Design review of a nanobody against a Gymnopilus Pop8-like protein

The target was the ribonucleases P/MRP subunit Pop8-like domain-containing protein from Gymnopilus, possibly just one domain of it.

Target sequence: MTSESLSTNNHYLRFSIAPSTTSELSARKVISDALTESFGLTSASTNVDILWLSGDGSQCIVRCHKEDTAKLAGALASRTDSPRLTLQTESPFLPSLLSLGPSL

Starting nanobody, numbered sequentially along the chain: QVQLVESGGGVVQPGRSLRLSCAASGSTSSILLMGWYRQAPGKQRELVASILSRDGETNYADSVKGRFTISRDNSKNTMYLQMNSLKPEDTAVYYCYAYVLPPGINNPGDIPVYWGQGTQVTVSS

This is the structural model for those sequences.
């Protein structure tokens, strides 16, 4: 097995969070609750990792399996409770979410 | 602050291999993502590969998948790019980069990026 199979199966999403939350655990619970509310999923059926939560708690970057991207985005978009996670960008290639673009 | 120093570039024949190294120093515990980009004369910059600090997950540009492997040795704060089956199209200056989480609790702006000085890779017969 190579690490390449893992990288080709993942997708990355950047969300804004309002109101801000600085707790990664709280942000993870919001995501889990949203998936359960929309699809009735158990915790074992969708793997979502928070890769970064901004210092002020207003943004995060998450990783999920490519096949779960629409479910995750849709579940969070349907949610009306606080905090609200609003999709800003998504990509199968993580550097695209980090405002990559070196000026030399 | 993070400083990056590349090494390992050179001139090789097509089909051969090179291994690039990028040594990181400074606030290395704050690095979110490291990787390589390359730029050939007269061409746009191309993101080549990245490796996530949190768990070592890798991503590759389509042009190098199956030929290049990125890895990291956390004990040495050094990232590597193993480049196999090199082609003339791989000729470029290779730069390592690191996205570093800013200190403090405010300003959700862009995550700052730091660059090395570059190392030349030339693949010619």

Every structure and binding outcome here came from computation rather than experiment.

With L101F in CDR3, the binder was expected to bind about as tightly as the starting template. Leucine and phenylalanine both lay against the target's W52, and the aromatic ring found no additional partner. The template kept leucine.

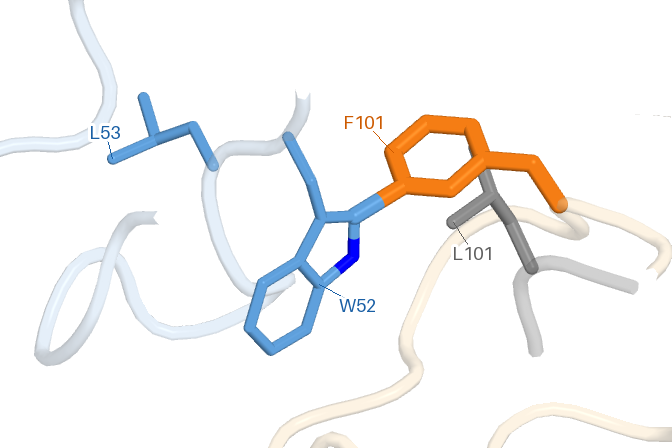
L101F near target W52 and L53, with the old side chain in gray, the new one in orange and target residues in blue. These views use one predicted model apiece and draw its polar contacts as dashes; the text goes by what most predictions agree on, which may be fewer bonds.

It seemed that Y99K and I111F, both in CDR3, left predicted affinity higher. K99 kept the tyrosine's contacts with target L98 and L100, but hydrogen-bonded to the backbone of L98 instead of L100. Where I111 had touched only target W52, F111 also reached L98, plausibly covering more hydrophobic surface. The framework gained backbone hydrogen bonds to target P102 and L104. Neither edit could be credited alone, and both entered the template.

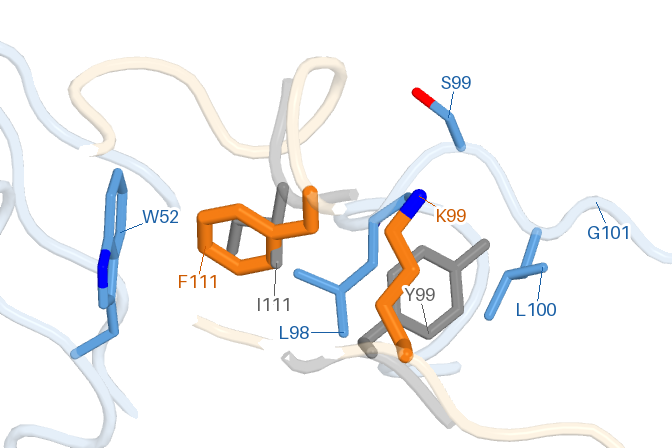
Y99K and I111F with target W52 and L98 through G101.

Basically, T58I in CDR2 and N106A in CDR3 pushed predicted binding downward. The binder's N106 had hydrogen-bonded to the target's D56 and to the backbone of its G55 and D56. Alanine, lacking the amide, kept only a backbone bond to target Q59. I58 gained a backbone bond to target S7, where threonine had no steady partner, but the pair was discarded.

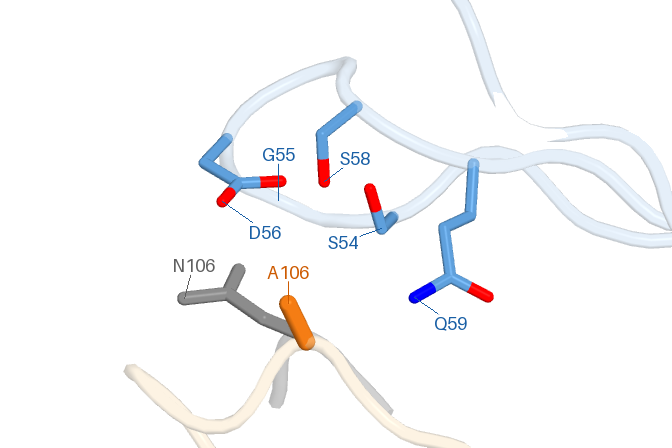
N106A beside target S54, G55, D56, S58 and Q59.

Applied to this binder, the CDR3 edits K99V and N106R were predicted to be detrimental. V99 stayed against target L98 and L100 but could not reproduce lysine's hydrogen bond. R106 only grazed target D56, so opposite charges did not yield a salt bridge. The pose shifted and the framework lost its backbone bonds to target P102 and L104. The template stood.

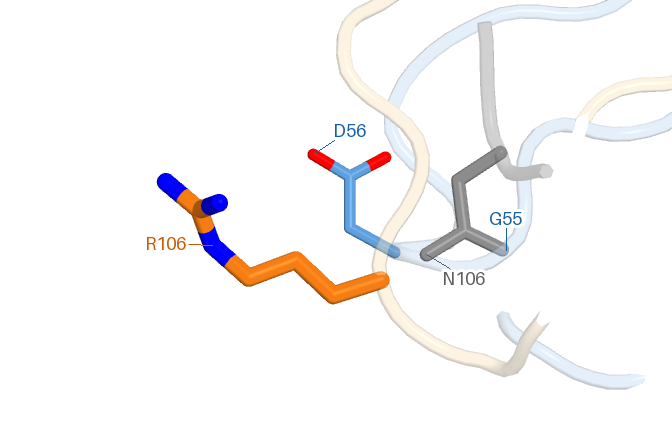
N106R near target G55 and D56, with the old binder overlaid on the new pose.

L32F in CDR1 made for a better predicted binder. Leucine had touched target L98, while phenylalanine reached both L98 and L51, suggesting that the larger ring filled this hydrophobic patch more completely. The binder's N59 also formed a hydrogen bond to target Y12. As the only edit, L32F earned the credit and joined the template.

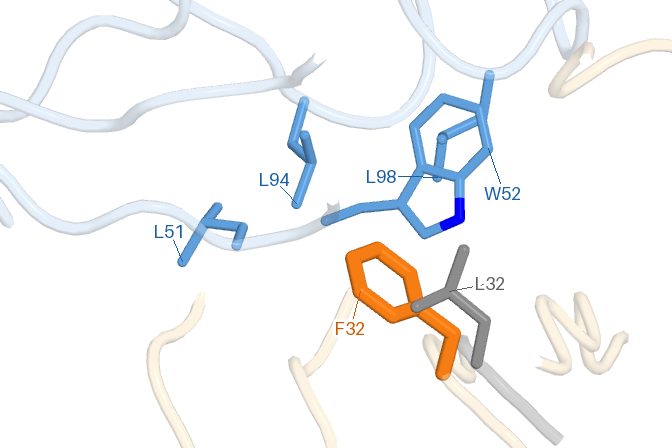
L32F among target L51, W52, L94 and L98.

The variant with F32Y and N106L had a lower computed affinity than the template. Y32 kept target L98 but traded its nonpolar contact with L51 for a hydrogen bond to that residue's backbone. L106 rested against target G55 and D56 without the amide's hydrogen bonds. Either a hydroxyl in a greasy patch or a greasy side chain at a polar loop could have been responsible. Neither was kept.

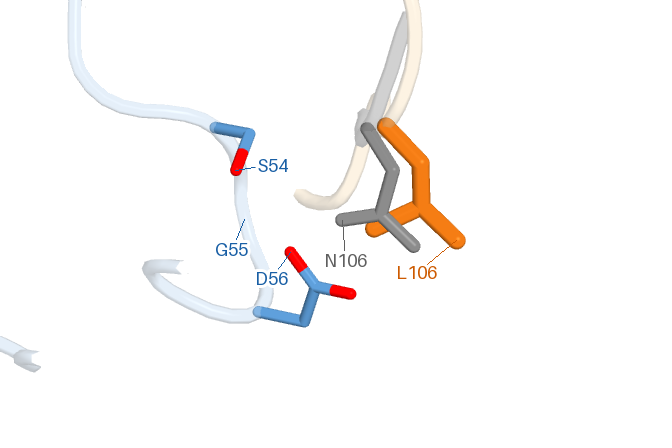
N106L beside target S54, G55 and D56.

With G56K in CDR2 and G109S in CDR3, the binder was expected to bind about as tightly as before. Position 56 had no steady partner as glycine or lysine, and position 109 merely brushed target S99 in either form. Both seemed peripheral in this pose, and the template kept its glycines.

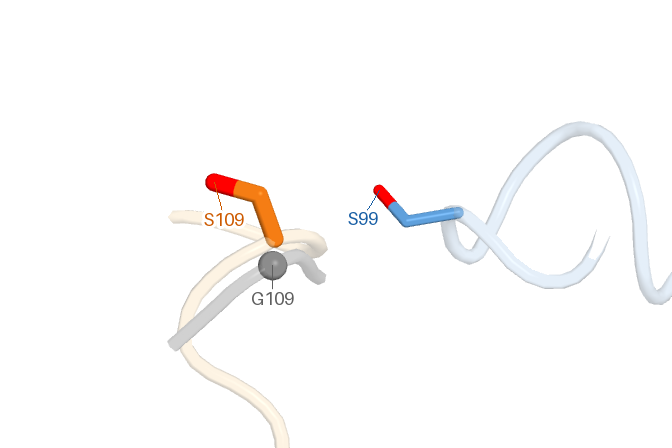
G109S near target S99.

It appeared that D55S in CDR2, together with N106V, left predicted affinity far lower. In the template, the binder's D55 formed a salt bridge with target R63, and N106 bonded to the backbone of target G55 and D56. Serine lacked the charge and valine the amide, so losing both anchors was a plausible cause. The variant could not be placed reliably on the target, leaving its contacts unknown, and it was dropped.

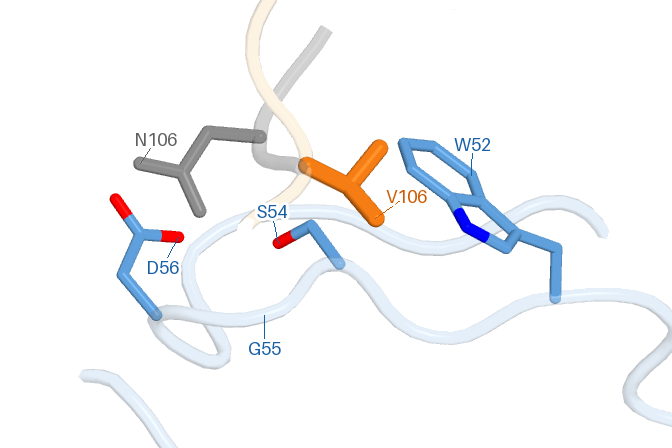
N106V near target W52, S54, G55 and D56, with the variant overlaid on the earlier design's pose.

N106S on its own pushed predicted binding downward. Serine retained the backbone bond to target Q59 but lost the contacts with G55 and D56, and the binder's neighboring N107 lost its hydrogen bond to Q59. This variant isolated position 106 and suggested that polarity was not enough without asparagine's reach and geometry. Asparagine stayed.

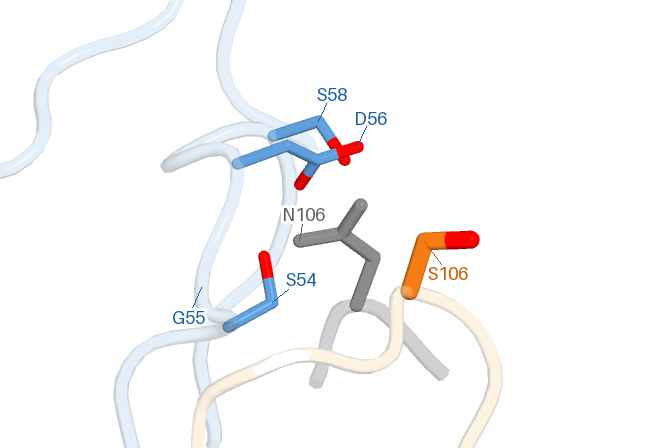
N106S beside target S54, G55, D56 and S58.

Applied together, N59T in CDR2 and N106Y were predicted to be detrimental to binding. The shorter T59 still touched target F93 but lost asparagine's hydrogen bond and close contact with Y12. Y106 kept only the backbone bond to target Q59, so a large polar ring did not reproduce the amide's contacts either. The template was unchanged.

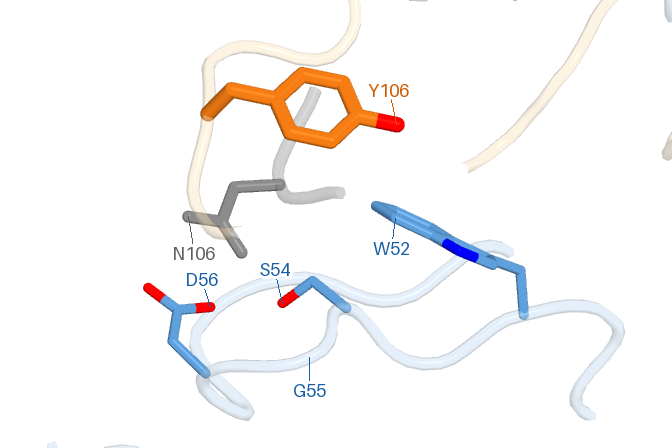
N106Y with target W52, S54, G55 and D56.

K99Y and P108A, both in CDR3, gave a better predicted binder. The restored tyrosine gave up lysine's hydrogen bond to target L98 but lay against both L98 and P95. A108 had no steady partner, whereas proline had touched target W52 and L98. The pose shifted, with the binder's P102 meeting target W52, its L33 reaching L94 and its G109 backbone bonding to R14. Removing a rigid proline may have let the loop settle differently, though the edits were not separated. Both were carried forward.

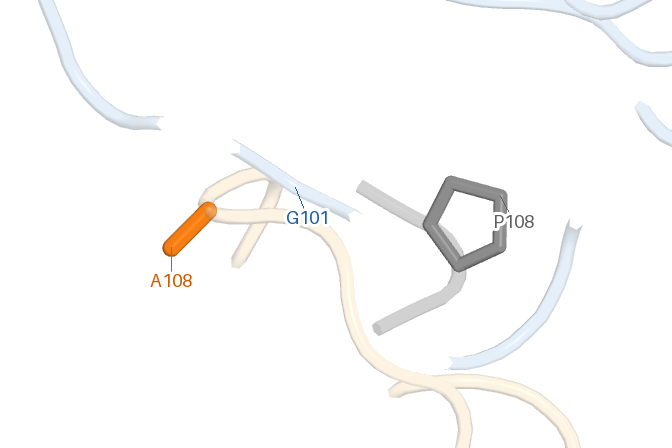
P108A near target G101, with the old binder overlaid on the new pose.

Against this new template, the variant with E57D in CDR2 and V113H in CDR3 had lower predicted affinity. D57 preserved the hydrogen bonds to target N10 and Y12 and the salt bridge to R63, but no longer nestled against R63, perhaps because it was shorter. H113 touched target P102, where valine had no steady partner. These small differences did not clearly explain the loss, and neither edit was retained.

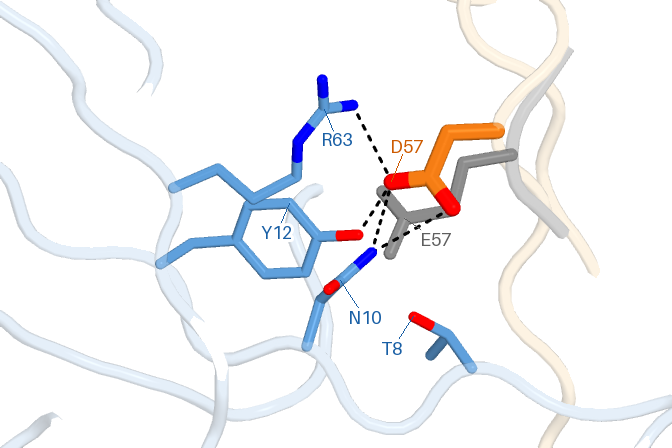
E57D with target T8, N10, Y12 and R63.

With S30R in CDR1, the binder was expected to bind about as tightly as the template. Neither serine nor arginine made steady contact, so the added charge apparently had nothing to act on. Backbone hydrogen bonds to target S7 and Q59 appeared elsewhere without a clear benefit, and serine remained.

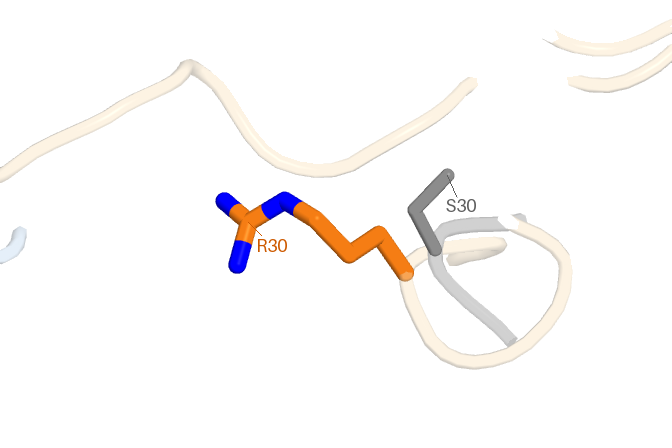
S30R, with no target residue close enough to be drawn.

It seemed that D110E and F111Y in CDR3 left predicted affinity far lower. The binder's D110 had touched target S99 and bonded to the backbone of L100. F111 had sat against target W52, I61 and L98, with a backbone bond to L98. The pose shifted and neither replacement held any steady contact. A longer acid or a hydroxyl on a hydrophobic surface may have dislodged this stretch of the loop. Both were discarded.

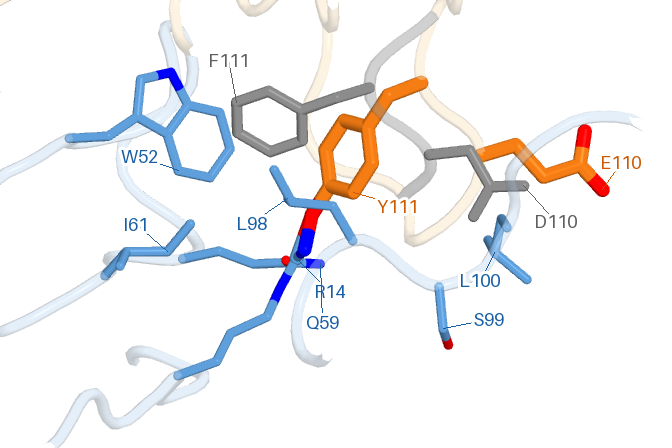
D110E and F111Y with target R14, W52, Q59, I61, L98, S99 and L100.

The CDR2 edits D55E and T58P pushed predicted binding downward. E55 kept the salt bridge to target R63, while P58 lost threonine's faint contact with T8. The binder's R54 lost its backbone bond to target I50 and its contact with L51, although it also escaped the like charge of R28. The longer acid or the proline may have distorted CDR2, and the template stood.

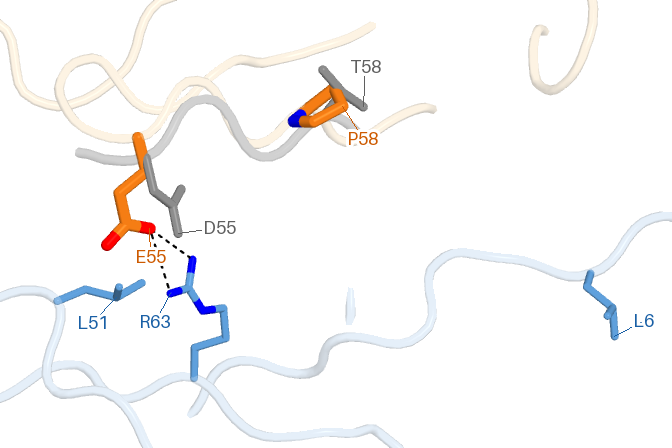
D55E and T58P near target L6, L51 and R63.

Applied to this binder, L101W and F111W in CDR3 were predicted to be severely detrimental. W101 pressed against target W52, which leucine had only grazed. W111 kept target W52 and L98 but lost I61 and the backbone bond to L98, and the binder's F32 lost contact with W52. The bulky indoles may have crowded the patch, though neither was tested alone. They were not kept.

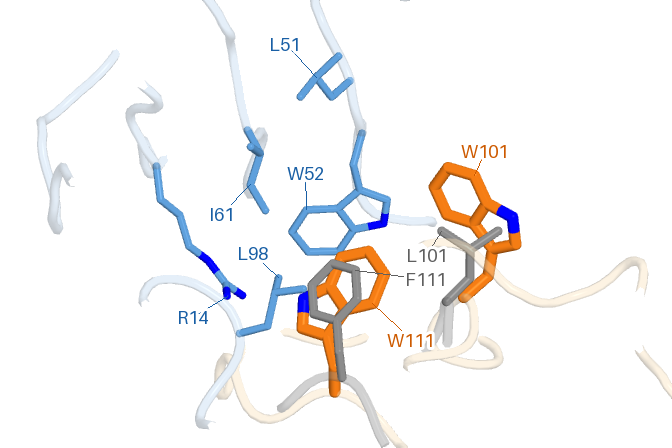
L101W and F111W with target R14, L51, W52, I61 and L98.

The best design overall was the template produced by K99Y and P108A. It differed from the start by L32F, P108A and I111F, with position 99 back at tyrosine. It was predicted to bind far better than the starting design, through a confidently modelled interface.

Final sequence: QVQLVESGGGVVQPGRSLRLSCAASGSTSSIFLMGWYRQAPGKQRELVASILSRDGETNYADSVKGRFTISRDNSKNTMYLQMNSLKPEDTAVYYCYAYVLPPGINNAGDFPVYWGQGTQVTVSS

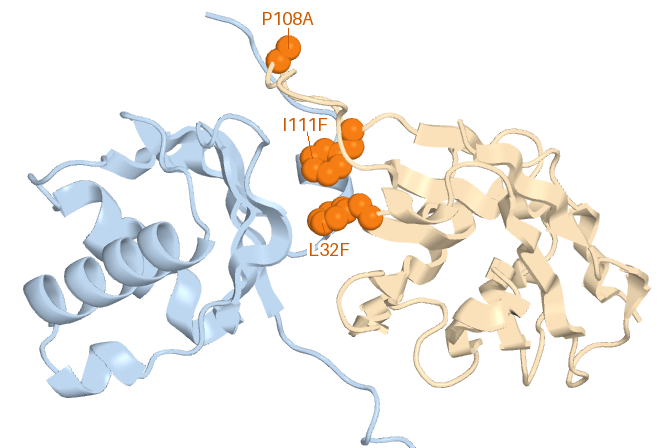
The final complex, with the target in pale blue, the binder in pale orange and side chains that differ from the start as orange spheres.

For this target, the predictions favored close hydrophobic coverage of L51, W52 and I61 on its strands and L94, P95 and L98 on its helix. Phenylalanines at binder positions 32 and 111 carried much of that coverage, supported by L33, Y99 and P102. The evidence was cleanest for F32, which was tested alone. Alanine at 108 accompanied the best pose without a steady contact of its own.

Around that patch, the predictions favored specific polar partners. These were the binder's D55 and E57 for target R63, its E57 and N59 for Y12, its R54 for E24, and its D110 for the backbone of L100. Asparagine was preferred at binder position 106, where every variant with a replacement fared worse, although in the final pose it was N107 that bonded to target S54 and D56.

The predictions argued against tyrosine at binder position 32, tyrosine or tryptophan at 111, removing the charge at 55, proline at 58, and changing the length of the acids at 55, 57 and 110, though all of these warnings came from paired edits. Adding positive charge at binder positions 30 and 56, where it found no partner, offered no predicted gain.